# Reshaping an antibody Fv against a recombinase

Our target was a resolvase/invertase-type recombinase catalytic domain-containing protein from Bacillota.

Target sequence: MAKTKILVLVKANPSPFAKEVLQYQEKLIRENIDLSKVTLCGTYRFIGKELNFNSFKESCIIQKIRARSIDQIMIISKNIISSDISVCNDFEYFCNHYGVDLIELSSLFQVMNEIIRILR

Starting Fv, numbered sequentially along each chain: VH: QVQLVQSGAEVKKPGASVKVSCKASGYTSTDAVDHWVRQAPGQGLEWMGYIWPGKGRIKYNEKFRGKATMTSDTSASTAYMELSSLRSDDTAVYYCARLIIRRTDGDYWGQGTTVTVSS VL: DIVMTQSPSTLSASVGDRVTITCKASQDVYDDLAWYQQKPGKAPKLLISDASTLQSGVPSRFSGSGSGTEFTLTISSLQPDDFATYFCQQRFSPPLTFGQGTKLEIK

All structures and binding effects here were computed, and none was measured.

## 1. Heavy L99E+R102K+T104G

We began in CDR-H3, where heavy R102 lay against target G99 and formed a salt bridge with target D101, while L99 and T104 had no lasting contacts. Honestly, this mutant looked like an improvement in predicted binding, and it became the parent, our running best.

Heavy E99 now hydrogen-bonded to target Y93 and H97. Heavy K102 kept the salt bridge and added backbone hydrogen bonds to target R68 and N96, while heavy G104 grazed R68. The added polar bonds probably helped, though no mutation was tested alone.

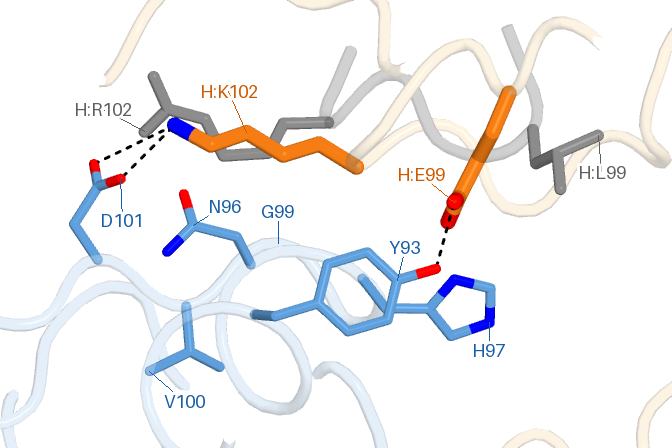
Heavy R102K+L99E near target Y93, N96, H97 and D101, with old side chains gray, new ones orange and target residues blue. Throughout, dashed lines are the polar contacts of just the one model drawn; the text follows the consensus of the predictions, so the two can differ.

## 2. Heavy D31N+I101M and light R91K+L96P

Heavy I101 rested on target Y93, N96 and H97, and heavy D31 had no regular partner. Light L96 leaned on that same tyrosine, which light R91 only brushed. The predicted change in binding was an increase, so all four mutations were carried forward.

Heavy M101 covered the same residues, heavy N31 skimmed target N96, and both light positions let go. Flexible methionine may have fitted better, but the contacts left the gain unexplained.

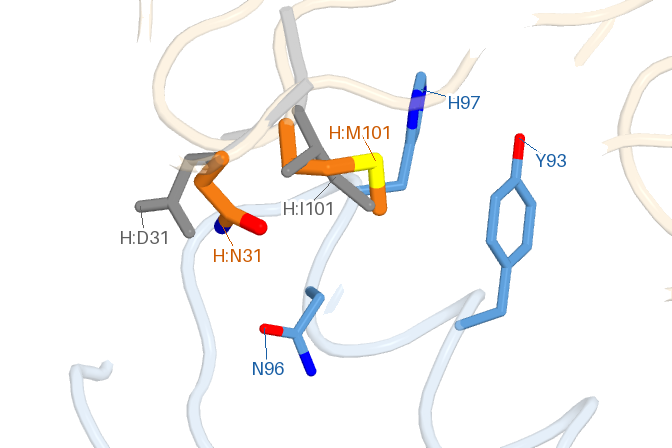
Heavy I101M+D31N beside target Y93, N96 and H97.

## 3. Heavy V33I+K55R+K102H

In the parent, heavy V33 touched target Y93, heavy K55 paired with target E92, and heavy K102 had a backbone hydrogen bond to target R68. When assessed, the mutant was predicted to underperform the parent by a wide margin.

It had no reliable bound structure to inspect. Extra bulk beside target Y93, or a shorter, mostly neutral residue at heavy 102, could have been responsible.

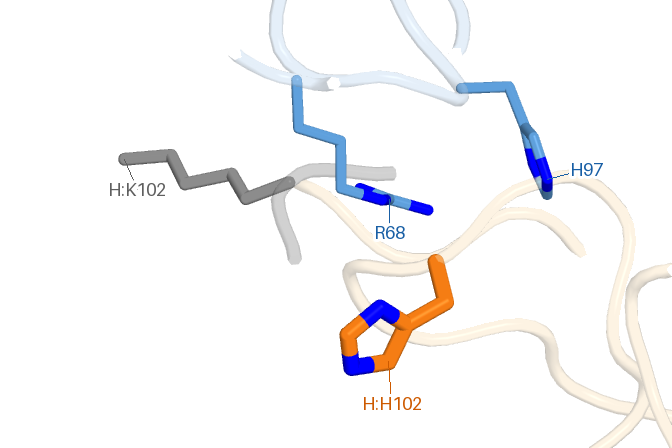
Heavy K102H, laid onto the parent's pose, with target R68 and H97.

## 4. Heavy R57A+E99Q and light D31Y

Heavy R57 hydrogen-bonded to target N89 and paired with E92, though close to the target's positive K78. Heavy E99 bonded to target Y93 and H97, and light D31 paired with target R66. As for the consequences, modelled binding worsened, and the parent stayed.

Heavy Q99 kept its hydrogen bonds, heavy A57 merely rested on target N89, and light Y31 bonded to the backbone of target R66. Losing the salt bridges together, along with some light-chain packing, may have been too much.

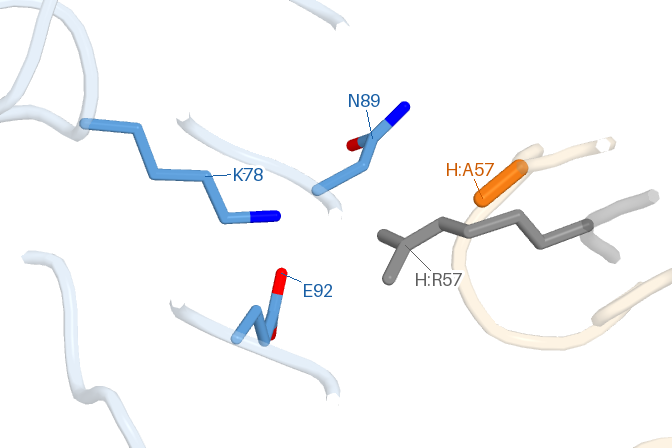
Heavy R57A with target K78, N89 and E92.

## 5. Light D31Y

Now one of those mutations came alone, replacing the aspartate that paired with target R66. Its effect on predicted binding was neutral, and it was not kept.

Light Y31 hardly reached the arginine, so that salt bridge seemed dispensable. The previous loss therefore probably involved the heavy mutations, alone or combined with this one.

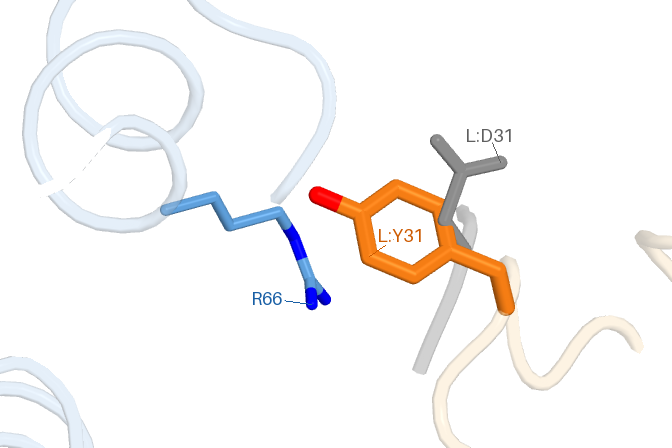
Light D31Y beside target R66.

## 6. Heavy D107E

Heavy D107, in CDR-H3, had no lasting contact with the target. Frankly, the prediction looked like a wash, and the parent stood.

Glutamate found no partner either. A longer side chain of the same charge presumably mattered little away from the interface.

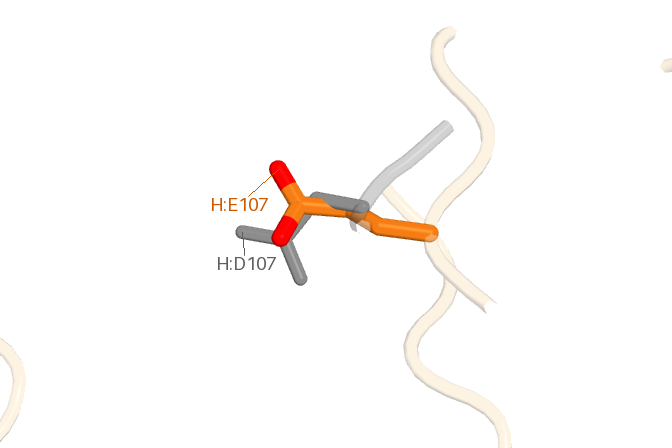
Heavy D107E, with no target residue near enough to draw.

## 7. Heavy A32Y+R57V+K102G+G106M

Heavy A32 and G106 had no stable partners, whereas heavy R57 held target N89 and E92, and heavy K102 had its backbone bond to target R68. The computed change in binding was a large decrease.

No dependable pose emerged, so the cause remained uncertain. Glycine may have loosened CDR-H3, or the bulky newcomers may have crowded the loops.

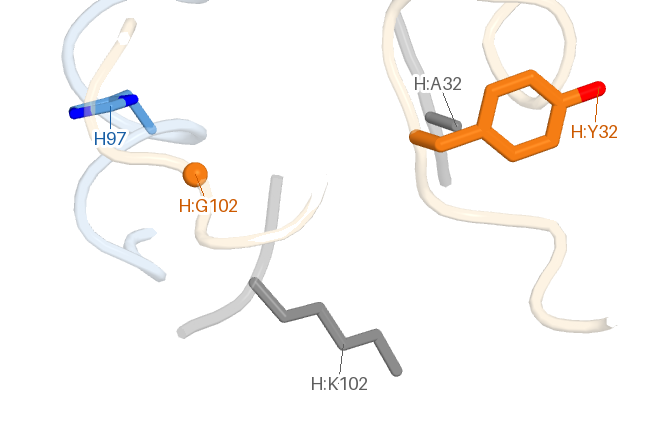
Heavy K102G+A32Y, laid onto the parent's pose, near target H97.

## 8. Heavy M101H

Recall that heavy M101 lay across target Y93, N96 and H97. On assessment, the mutant was predicted to perform like the parent, which was retained.

Heavy H101 concentrated on target H97, touching it and hydrogen-bonding to it, while heavy N31, H35 and W52 gained contacts. Those additions plausibly offset the loss of methionine's broader coverage.

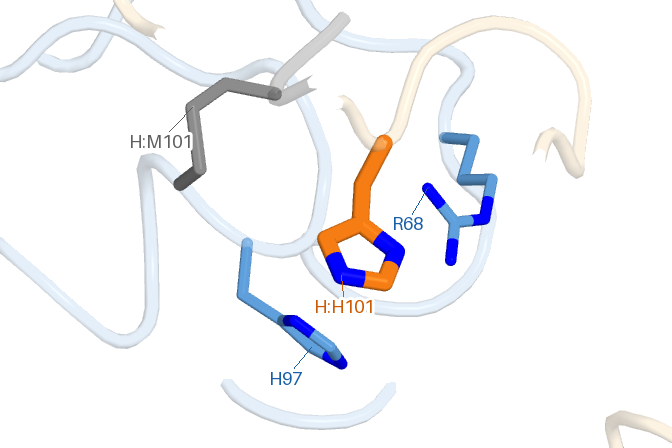
Heavy M101H with target R68 and H97, the parent laid onto the new pose.

## 9. Light D32Y

Over in CDR-L1, light D32 formed a salt bridge with target R66 and a hydrogen bond with target Y98. Here the consequence was that predicted binding improved, and the mutant became the parent.

Light Y32 settled against target R66 and F94, and light D50 took over both polar roles. Light Y30 and F92 lost some packing. The likely benefit was an aromatic ring against the arginine and phenylalanine, with a neighbor still satisfying the charge.

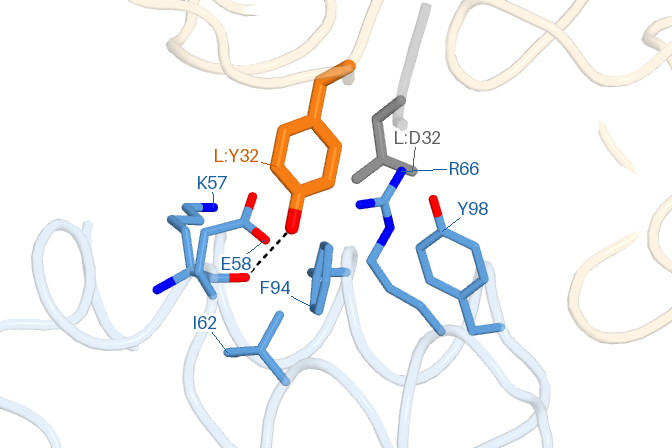
Light D32Y among target I62, R66, F94 and Y98.

## 10. Heavy W52Y+R57G and light Y32N

Heavy W52 spanned target E92, Y93 and N96, heavy R57 engaged target N89 and E92, and light Y32 covered target R66 and F94. The predicted effect on binding was severely detrimental.

The mutant could not be placed with confidence. Shrinking aromatic side chains on both chains may have removed too much packing, though the mutations' shares were unknown.

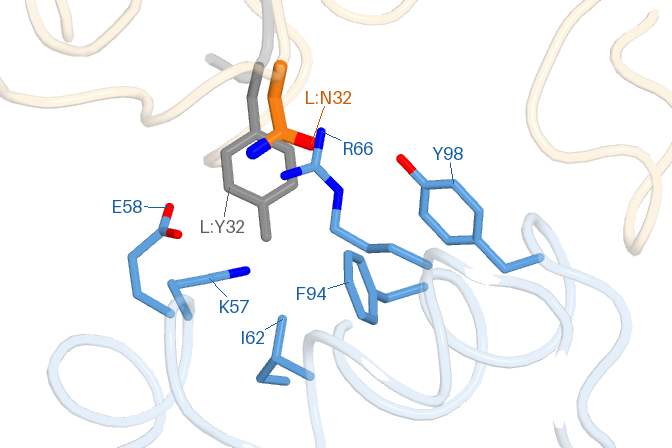
Light Y32N, laid onto the parent's pose, near target R66, F94 and Y98.

## 11. Heavy G104S

Heavy G104 only grazed target R68. In truth, this looked like a draw in modelled binding, so glycine stayed.

Serine's contact was just as faint, and heavy H35 lost its packing against target Y93. This peripheral position apparently accepted either small residue.

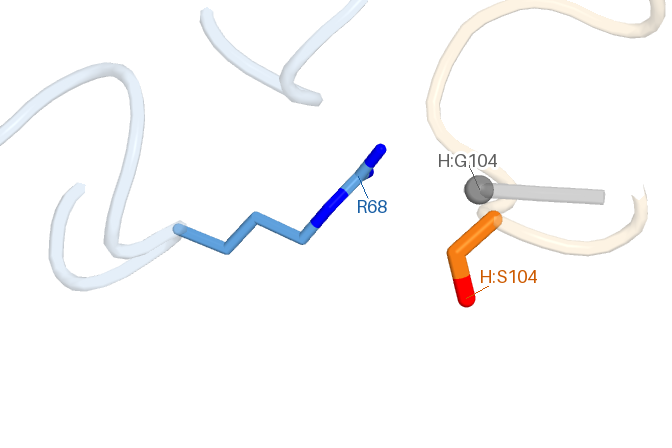
Heavy G104S beside target R68.

## 12. Heavy N31T+R103N and light Y30F

Heavy N31 and R103 brushed target N96 and R68, respectively, and light Y30 rested on target E58. Predicted binding fell sharply.

The pose shifted. Light F30 moved to target F53 and N54, heavy N103 made a backbone hydrogen bond to target R66, and heavy T31 had no steady partner. Heavy H35 and E99 stopped packing against target Y93, suggesting that the shift weakened the center of the interface.

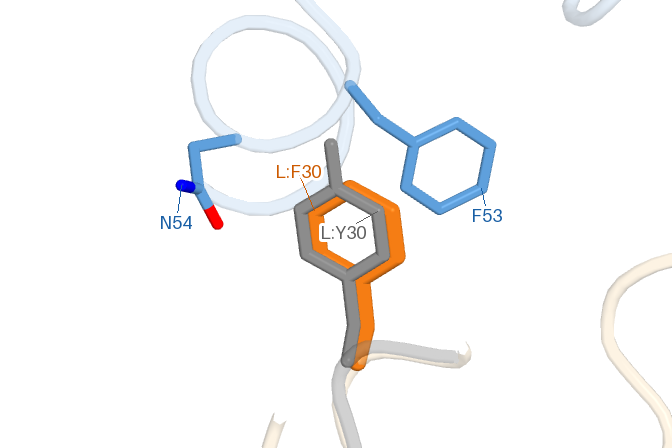
Light Y30F with target F53 and N54, the parent laid onto the new pose.

## 13. Heavy R57L+G104S and light Y32D

Again, heavy R57 held target N89 and E92, heavy G104 skimmed target R68, and light Y32 covered target R66 and F94. Once assessed, this mutant was expected to bind less well than the parent.

Heavy L57 kept only packing against target N89, heavy S104 remained peripheral, and light D32 recovered its old polar bonds. Undoing the favorable tyrosine probably hurt, and leucine may have contributed.

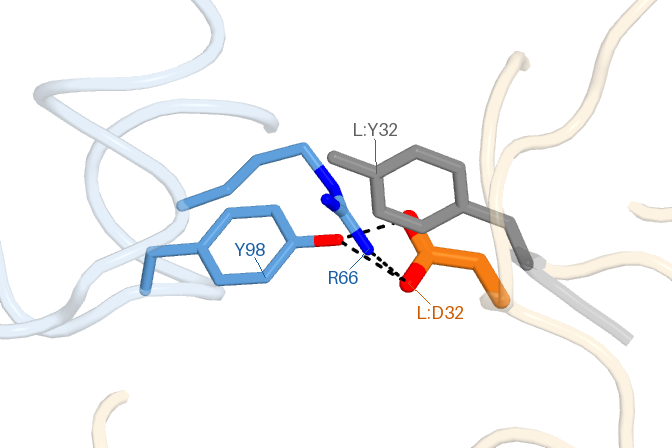
Light Y32D with target R66 and Y98, the parent laid onto the new pose.

## 14. Heavy R57T

What about changing only heavy R57, with its hydrogen bond to target N89 and salt bridge to target E92? The computed effect on binding was neutral, and the parent remained.

Threonine lost both bonds but still touched the asparagine. Relief from repulsion by target K78 may have balanced the cost, so losing this arginine was unlikely to explain the earlier setbacks by itself.

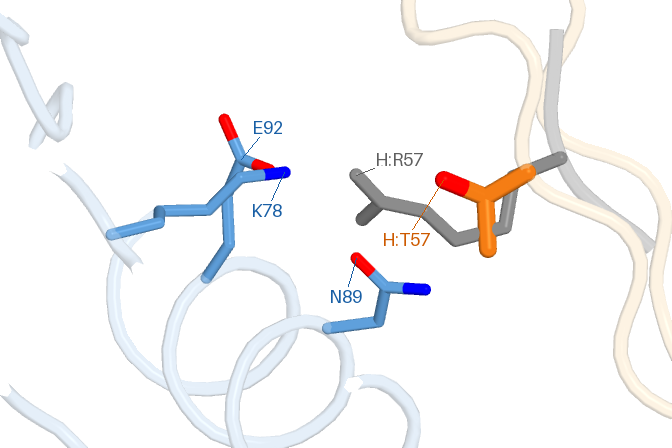
Heavy R57T with target K78, N89 and E92.

## What the target wanted

The best design was mutant 9, predicted to bind far better than the start. It carried heavy D31N+L99E+I101M+R102K+T104G and light D32Y+R91K+L96P.

Final sequence: VH: QVQLVQSGAEVKKPGASVKVSCKASGYTSTNAVDHWVRQAPGQGLEWMGYIWPGKGRIKYNEKFRGKATMTSDTSASTAYMELSSLRSDDTAVYYCAREIMKRGDGDYWGQGTTVTVSS VL: DIVMTQSPSTLSASVGDRVTITCKASQDVYDYLAWYQQKPGKAPKLLISDASTLQSGVPSRFSGSGSGTEFTLTISSLQPDDFATYFCQQKFSPPPTFGQGTKLEIK

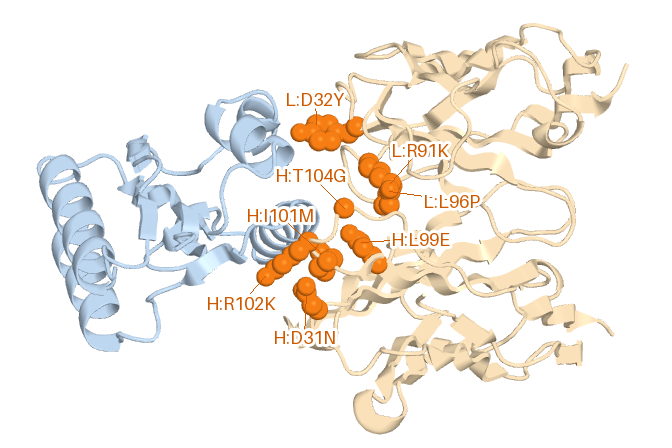
The final complex, with the target pale blue, the binder pale orange and the mutated side chains as orange spheres.

The predictions favored surrounding target Y93 with heavy V33, H35, Y50 and W52, plus a hydrogen-bonding residue at heavy 99 that also reached target H97. Methionine or histidine suited heavy 101. Lysines at heavy 55, 59 and 102 met target E92, D90 and D101. The clearest single preference was tyrosine at light 32, against target R66 and F94, with light D50 supplying the negative charge.

Light 31 and heavy 57, 104 and 107 each tolerated the single mutation tried. The predictions argued against combinations that shrank the interface aromatics, replaced heavy K102, removed several salt bridges together or loosened the packing around target Y93.